Mutating a nanobody against a clostridial DNA ligase

The target was DNA ligase from Clostridia, possibly a single domain of it: MIIQPDRESRNVNELFYEYEARRIAELNEIFGEVELTAAEKRTLIWLAGWEESTVANVISAVRKAMEAEAKRQELPPVRRTEKPPAGRKGSF

The starting nanobody, numbered sequentially along its chain, was: QLQLVESGGGLVQAGGSMRLSCAASGTTTVIIMGWHRQAPGKQRELVAKISSDGTSYDDSVKGRFTISRDNTKNTVYLQMNSLKVEDTAVYYCAAIVAGRGREPYWGQGTQVTVSS

In silico complex, binder last:
């Protein structure tokens, strides 16, 4: 989750702050449930200050990468066997 | 660097109309444009703004003022209809630049005077 920093601590204009908040909300559609480092958050907040199309293109590219990774993990359906009943998993 | 050139101000009768223009020139990309106004003895206040997220207006001008933008010319317009004496102010164009746009660029202002 990206939390927008307080406007006062950054001395930013109110119009820019509202614009940035909307781009941060768009980024949080991808990163809302992601544990991000402080440096990653700063970079994504910086990105939110650019054109709407820039942010949209980054989001689109990330979604495509996520879809491609999900498809790689699905590739060996040929080896699937009857799945066992749901049960307790081993833990370590 | 960004320059804002305002035009269209002047004297108008109450109930009349006026159109303000603001052209942004330079090599920078503008993400937000808008109009502020400052009446004598009052603080500068936002009147209207436009960005890729749409338009927004101060309640005192809703239904009377319309902001629009020609992205091919980086120009913003403020159509002011049904003008009232309380609309009398110096109107300032403002612009915020992508990547560096935390502080707005301001035009020099144009006087709008509405006479009864």
């Amino acid at each position: 989750m990206i939390i927008q920093p307080d406007r006062e601590s950054r001395n930013v204009n109110e119009l820019f702050y509202e614009y940035e908040a909307r781009r941060i909300a768009e980024l949080n559609e991808i990163f809302g449930e992601v544990e991000l480092t402080a440096a990653e958050k700063r970079t994504l907040i910086w990105l939110a200050g650019w054109e709407e199309s820039t942010v949209a293109n980054v989001i689109s590219a990330v979604r495509k990468a996520m879809e491609a990774e999900a498809k790689r993990q699905e590739l060996p359906p040929v080896r699937r066997t009857e799945k066992p009943p749901a049960g307790r998993k081993g833990s370590f | 660097q960004l320059q804002l050139v305002e035009s269209g101000g002047g004297l108008v009768q109450a109930g009349g109309s006026m159109r303000l223009s603001c052209a942004a020139s330079g090599t920078t990309t503008v993400i937000i444009m808008g109009w502020h106004r400052q009446a004598p003895g009052k603080q500068r206040e936002l009147v209207a703004k436009i960005s890729s997220d749409g338009t927004s207006y101060d309640d005192s001008v809703k239904g009377r003022f319309t902001i629009s933008r020609d992205n091919t010319k980086n120009t913003v317009y403020l159509q002011m209809n049904s003008l009232k004496v309380e609309d009398t102010a110096v109107y300032y164009c403002a612009a915020i630049v992508a990547g560096r746009g935390r502080e707005p660029y301001w035009g020099q202002g144009t006087q709008v005077t509405v006479s009864s």

All structures and binding effects described here are predictions and may be mistaken.

Trial 1 introduced T28S/I96V into the nanobody, and predicted affinity increased. In CDR3, the smaller V96 kept the isoleucine's hydrophobic contacts with target L15 and F16, while position 28 in CDR1 had no lasting contact before or after. The backbone of binder G101 gained a hydrogen bond to target N13, so CDR3 may have settled differently. Both mutations were carried forward as the current lead.

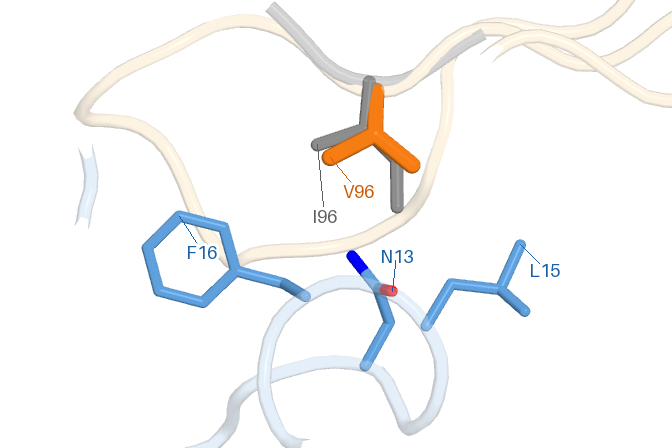
I96V is shown with the old side chain in gray, the new one in orange, and target N13, L15 and F16 in blue. Dashes in these pictures mark polar contacts in a single prediction; a bond that most other predictions lack is treated as absent in the text.

Trial 2 made T29Y/V96Y in the current lead, and predicted binding was greatly reduced. T29 in CDR1 had rested against target E51, and V96 against target L15 and F16. The variant could not be placed reliably, perhaps because at least one site lacked room for a tyrosine ring.

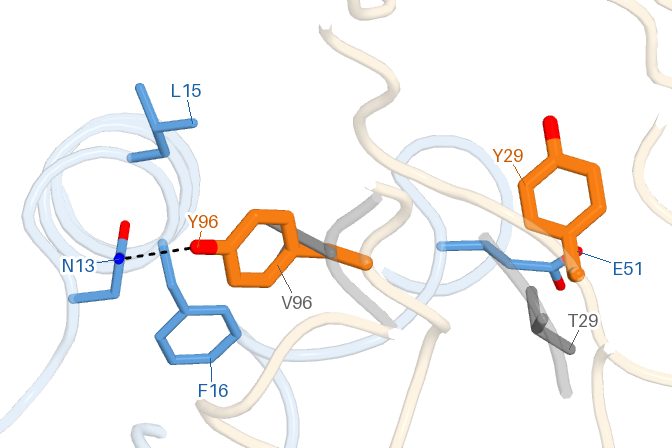
V96Y and T29Y are shown with target N13, L15, F16 and E51.

In trial 3, I32S/A98V was predicted to destabilize the complex strongly. I32 in CDR1 had touched target L15 and Y19, and A98 in CDR3 had met target W50. No dependable binding mode emerged. Serine offers little hydrophobic surface and valine adds a branch, and either change could have spoiled the fit.

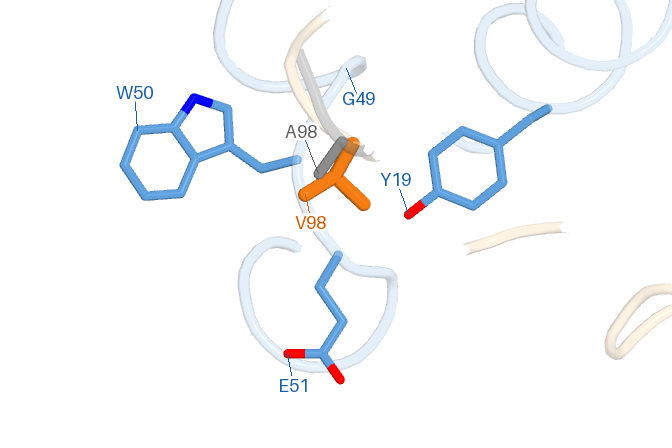
A98V is shown with target Y19, G49, W50 and E51.

Trial 4 tested K49L/G101T, and predicted affinity fell sharply. In CDR2, leucine kept the lysine's contact with target L15 but lost its salt bridge to target E18. T101 still bonded to target N13, although the main-chain pairing with that residue passed to binder R102. The lost charge pair is a plausible cause, but its effect was not separated from the CDR3 change.

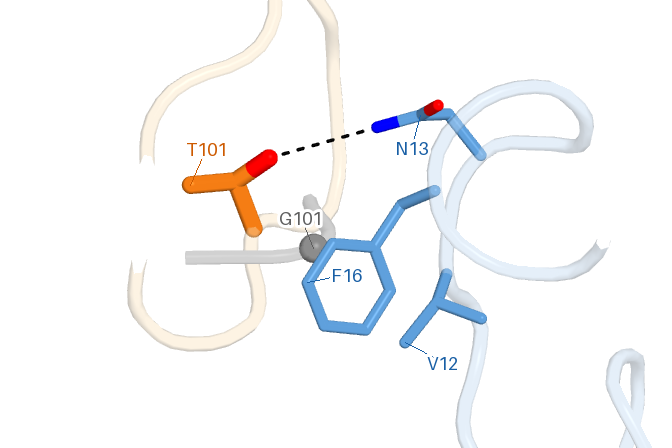
G101T is shown with target V12, N13 and F16.

With A98T/R102N in trial 5, predicted binding was much weaker. A98 had lain against target W50, and the backbone of R102 in CDR3 had bonded to target N13. The new complex was too uncertain to read. Threonine branches like the valine tried earlier, which hints at limited space around position 98.

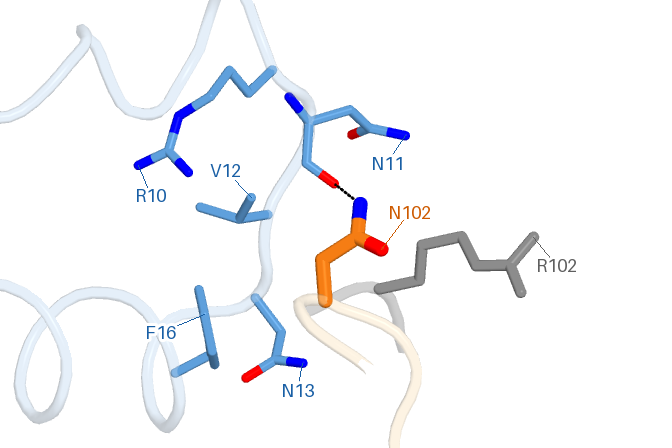
R102N is shown with target R10, N11, V12, N13 and F16.

Trial 6, I31T/G101L, gave a large decrease in predicted affinity. I31 in CDR1 had sat among target F16, Y19 and E51, and G101 had held target N13 through its backbone. The variant found no convincing position. Threonine may have covered the aromatic rings poorly, or leucine may have restricted a loop shape open to glycine.

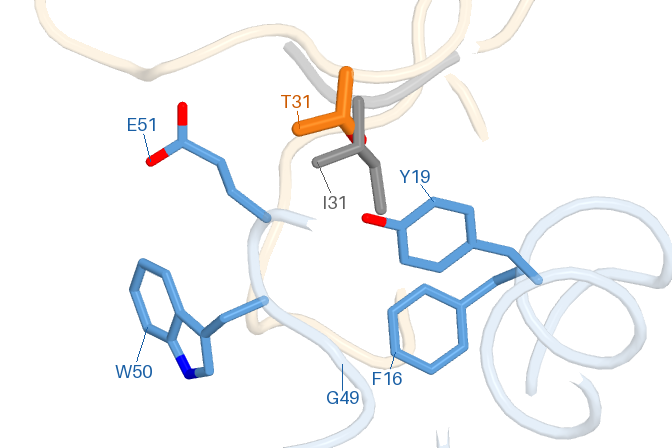
I31T is overlaid on the current lead's pose, with target F16, Y19 and E51.

Trial 7 introduced G99S/G101F, which greatly reduced predicted binding. These CDR3 glycines had made main-chain hydrogen bonds with target G49 and N13, respectively. The new contacts could not be established. Glycine permits backbone angles that other residues resist, so the loop may have needed that freedom to reach its partners.

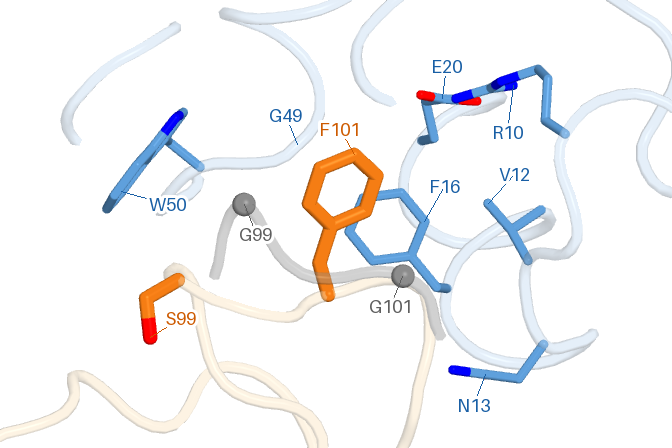
G101F and G99S are overlaid on the current lead's pose, with target N13, F16, G49 and W50.

In trial 8, D53S/R102H lowered predicted affinity steeply. D53 in CDR2 had formed salt bridges with target R22 and R23, while the R102 backbone had bonded to target N13. Although the variant's placement was unreliable, a neutral serine cannot pair charges with arginine, which may account for part of the loss.

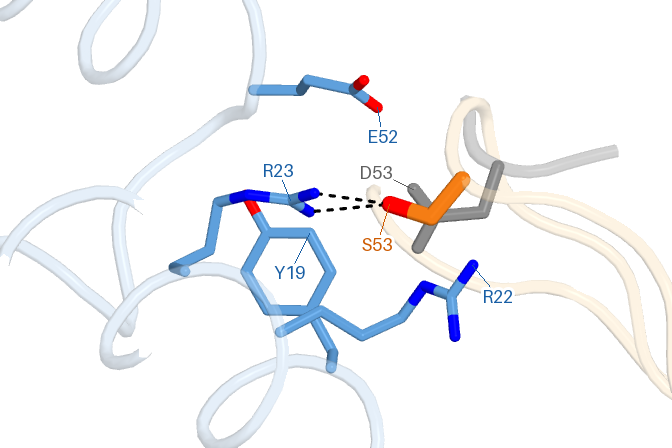
D53S is shown with target Y19, R22, R23 and E52.

Trial 9 tried I31W/G99M, and the complex was predicted to be far less stable. I31 had fitted against target F16, Y19 and E51, and G99 had bonded to the backbone of target G49. Both replacements are much larger and might have crowded this area, but there was no trustworthy structure to confirm it.

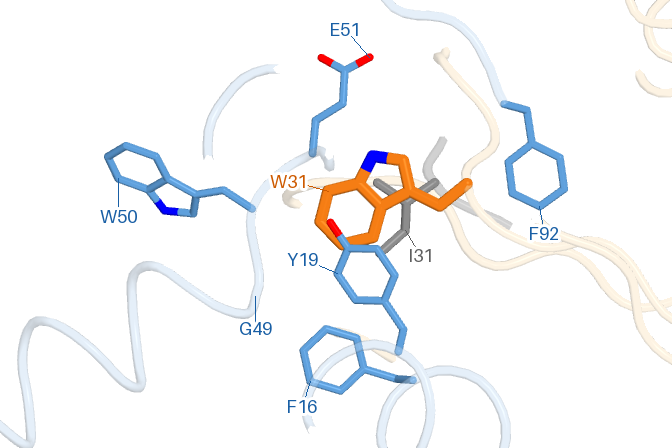
I31W is shown with target F16, Y19, G49, W50 and E51.

Trial 10 combined I31T/D53Y, and predicted binding dropped heavily. The mutations reduced the hydrophobic surface that had faced target F16 and Y19 and removed the charge that had faced target R22 and R23. Either loss could have mattered, and the variant had no clear orientation on the target.

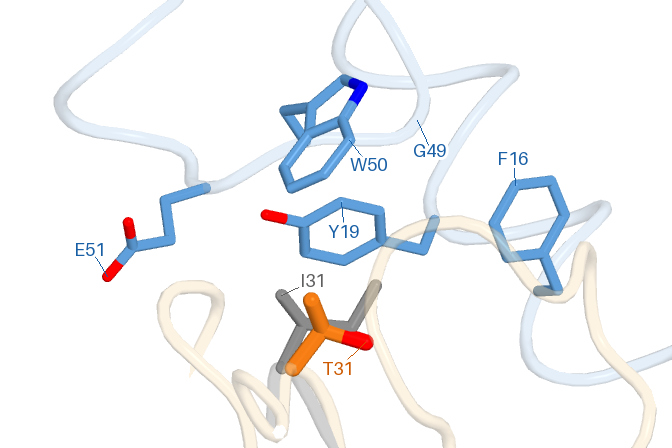
I31T is overlaid on the current lead's pose, with target F16, Y19, W50 and E51.

For V97L/R102Y in trial 11, predicted affinity decreased greatly. V97 in CDR3 had only grazed target F16, and L97 made no persistent contact. Y102 kept the backbone bond to target N13 and added packing against target V12. These modest changes do not explain so large a drop.

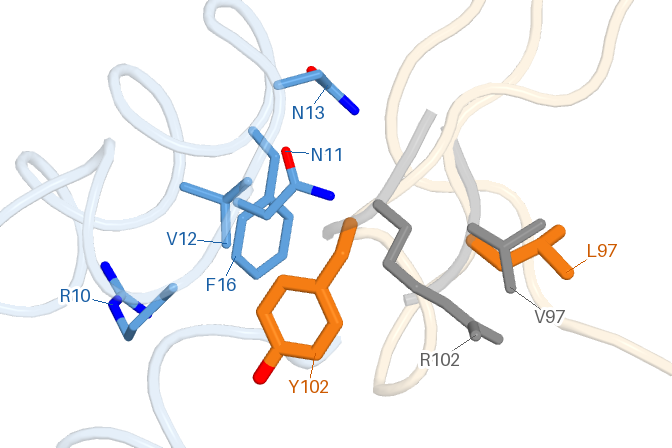
R102Y and V97L are shown with target V12, N13 and F16.

Trial 12 tested T29S/P104L, and predicted affinity rose sharply. S29 stayed against target E51 and added a hydrogen bond to it. In CDR3, L104 touched target N13 as proline had, and the backbone of binder E103 gained a bond to that residue, while binder I31 lost contact with target F16. Serine may have oriented its hydroxyl more freely, and removing proline may have relaxed the loop, but neither was tested alone. This variant became the current lead.

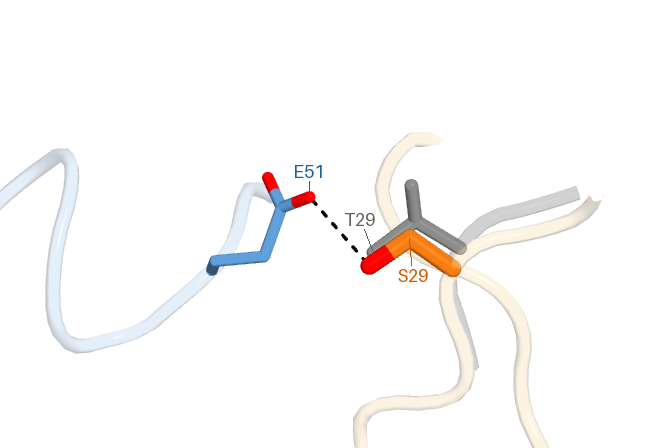
T29S is shown with target E51.

Trial 13 made I32A/S52L in that lead, and predicted binding was greatly reduced. A32 no longer reached target L15 or Y19, and binder I31 lost target E51, although binder K49 gained contact with L15. In CDR2, L52 touched target E52 as serine had. As with I32S, shortening position 32 probably cost useful hydrophobic packing.

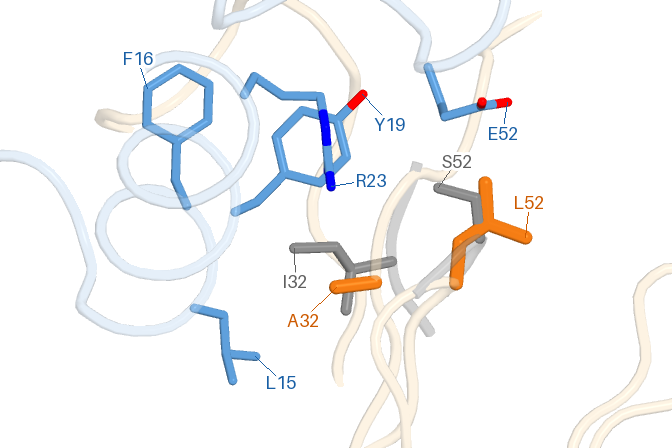
S52L and I32A are shown with target L15, Y19 and E52.

In trial 14, V30I/R102Y was predicted to destabilize the complex severely. Position 30 in CDR1 made no regular contact in either form. R102, which in the current lead bonded to the backbone of target R10, gave way to a tyrosine lying against target N11 and V12. That packing may have been a poor substitute for the hydrogen bond.

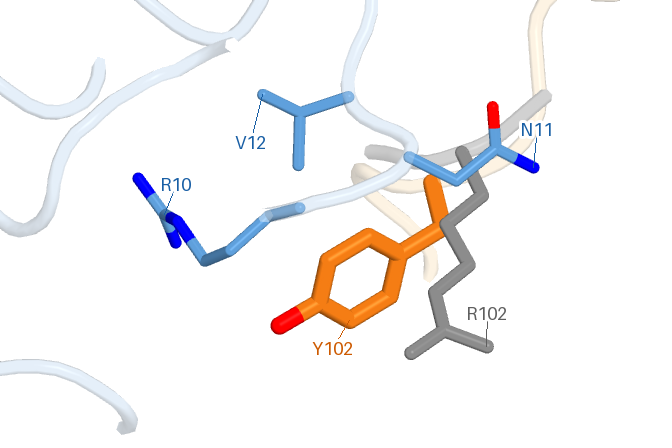
R102Y is shown with target R10, N11 and V12.

Trial 15, I31V/I32M, brought a steep fall in predicted affinity. V31 retained the contacts with target Y19 and E51, whereas M32 kept target L15 but lost Y19. Both replacements are hydrophobic, which suggests that side-chain shape also mattered on this patch.

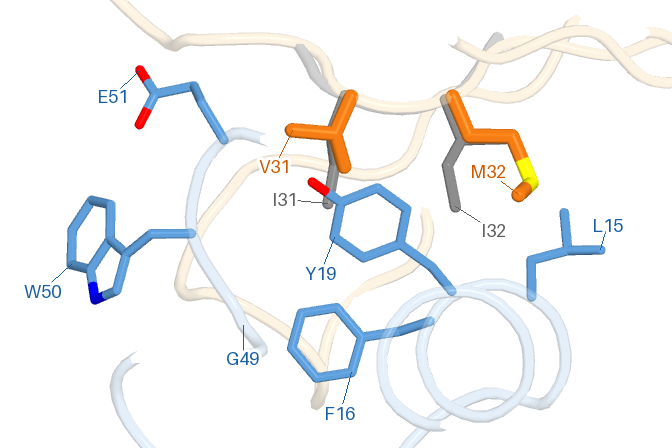
I31V and I32M are shown with target L15, F16, Y19 and E51.

With S28F/R102Y in trial 16, predicted binding was reduced. F28, like serine, had no steady partner. Y102 hydrogen-bonded to target R10 and lay against target R10, V12 and F16. Other packing on target L15 and F16 grew, and binder D53 no longer sat near the like-charged target E26. However, binder G101 lost its main-chain pairing with target N13 and binder E103 lost its bond there, which may have outweighed the gains.

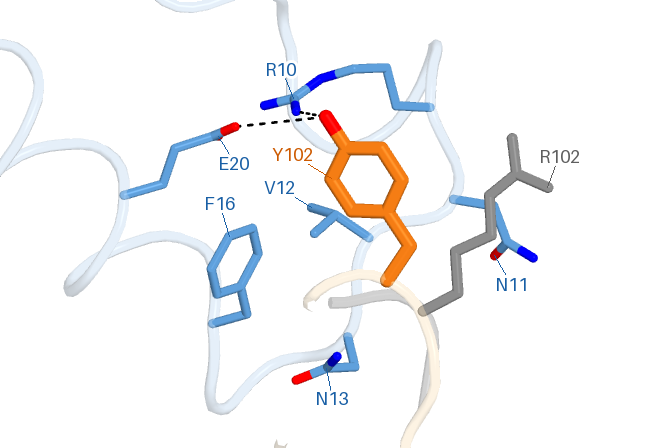
R102Y is shown with target R10, V12, N13 and F16.

Trial 17 introduced A98M/G101L, and predicted affinity decreased sharply. A98 had nestled against target W50 and E51, and G101 had bonded to target N13. No reliable arrangement was found. The result fits the earlier hints that both positions suited small residues.

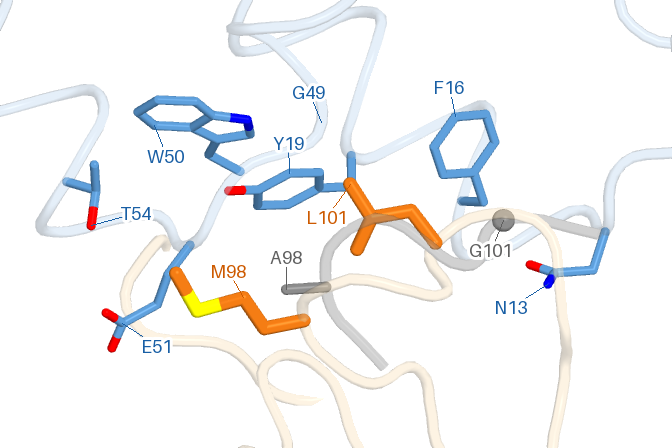
G101L and A98M are shown with target N13, F16, W50 and E51.

In trial 18, S52R/R102G left predicted binding far weaker. R52 turned a simple contact with target E52 into a salt bridge. G102 gave up the bond to target R10 and bonded through its backbone to target N13, while binder G101 and E103 lost their bonds to N13. The new charge pair apparently could not offset the disturbance in CDR3.

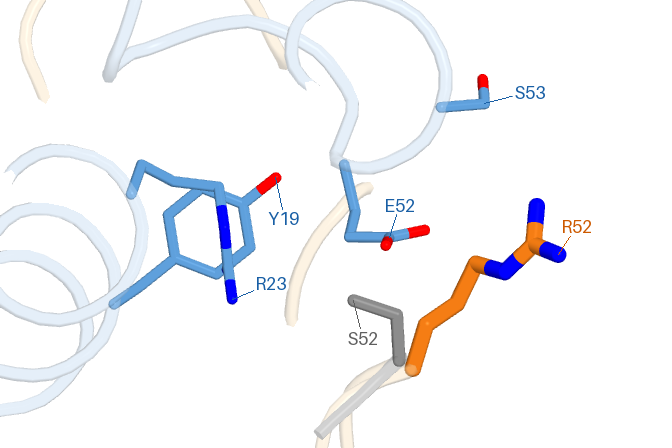
S52R is shown with target Y19, R23 and E52.

Trial 19 tested R102Y/E103D, and predicted affinity decreased. Y102 traded the bond to target R10 for packing against target R10 and V12. D103 only brushed target N13, and binder G101 lost its main-chain pairing there. Binder H36 and K49 gained contact with target L15, while binder S29 lost packing against target E51. Again, added packing seemed not to repay lost hydrogen bonds.

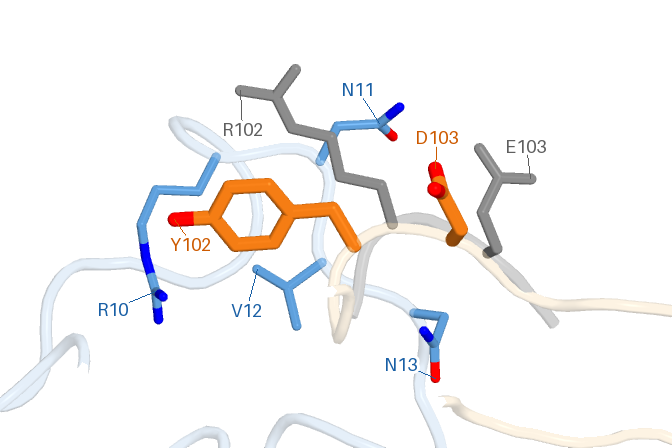
R102Y and E103D are shown with target R10, N11, V12 and N13.

The best design came from trial 12 and carried T28S/T29S/I96V/P104L, with predicted binding greatly improved over the start: QLQLVESGGGLVQAGGSMRLSCAASGTSSVIIMGWHRQAPGKQRELVAKISSDGTSYDDSVKGRFTISRDNTKNTVYLQMNSLKVEDTAVYYCAAVVAGRGRELYWGQGTQVTVSS

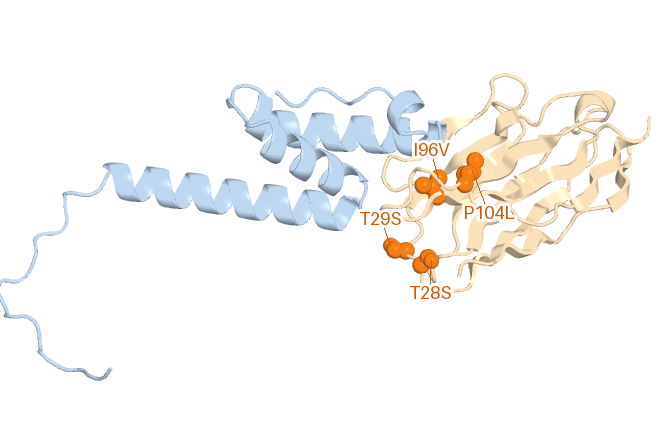
The whole final complex is shown with the target in pale blue, the binder in pale orange, and side chains that differ from the start as orange spheres.

Because mutations always came in pairs, the preferences at single positions are inferences. The predictions favored branched hydrophobic side chains over target L15, F16 and Y19, supplied by binder I31, I32 and V96, with framework L46 also touching L15. Around this patch they favored complementary polar groups: binder K49 opposite target E18, binder D53 beside target R22 and R23, and a small hydroxyl at binder position 29 for target E51.

In CDR3, the predictions favored a small A98 against target W50, glycines at 99 and 101 for backbone bonds to target G49 and N13, arginine at 102 to reach the backbone of target R10, and E103 and L104 alongside N13. The changes to avoid, by these predictions, were shrinking or reshaping binder I31 and I32, adding bulk at 96, 98, 99 or 101, neutralizing K49 or D53, and gaining extra contacts at the expense of the hydrogen bonds to target N13.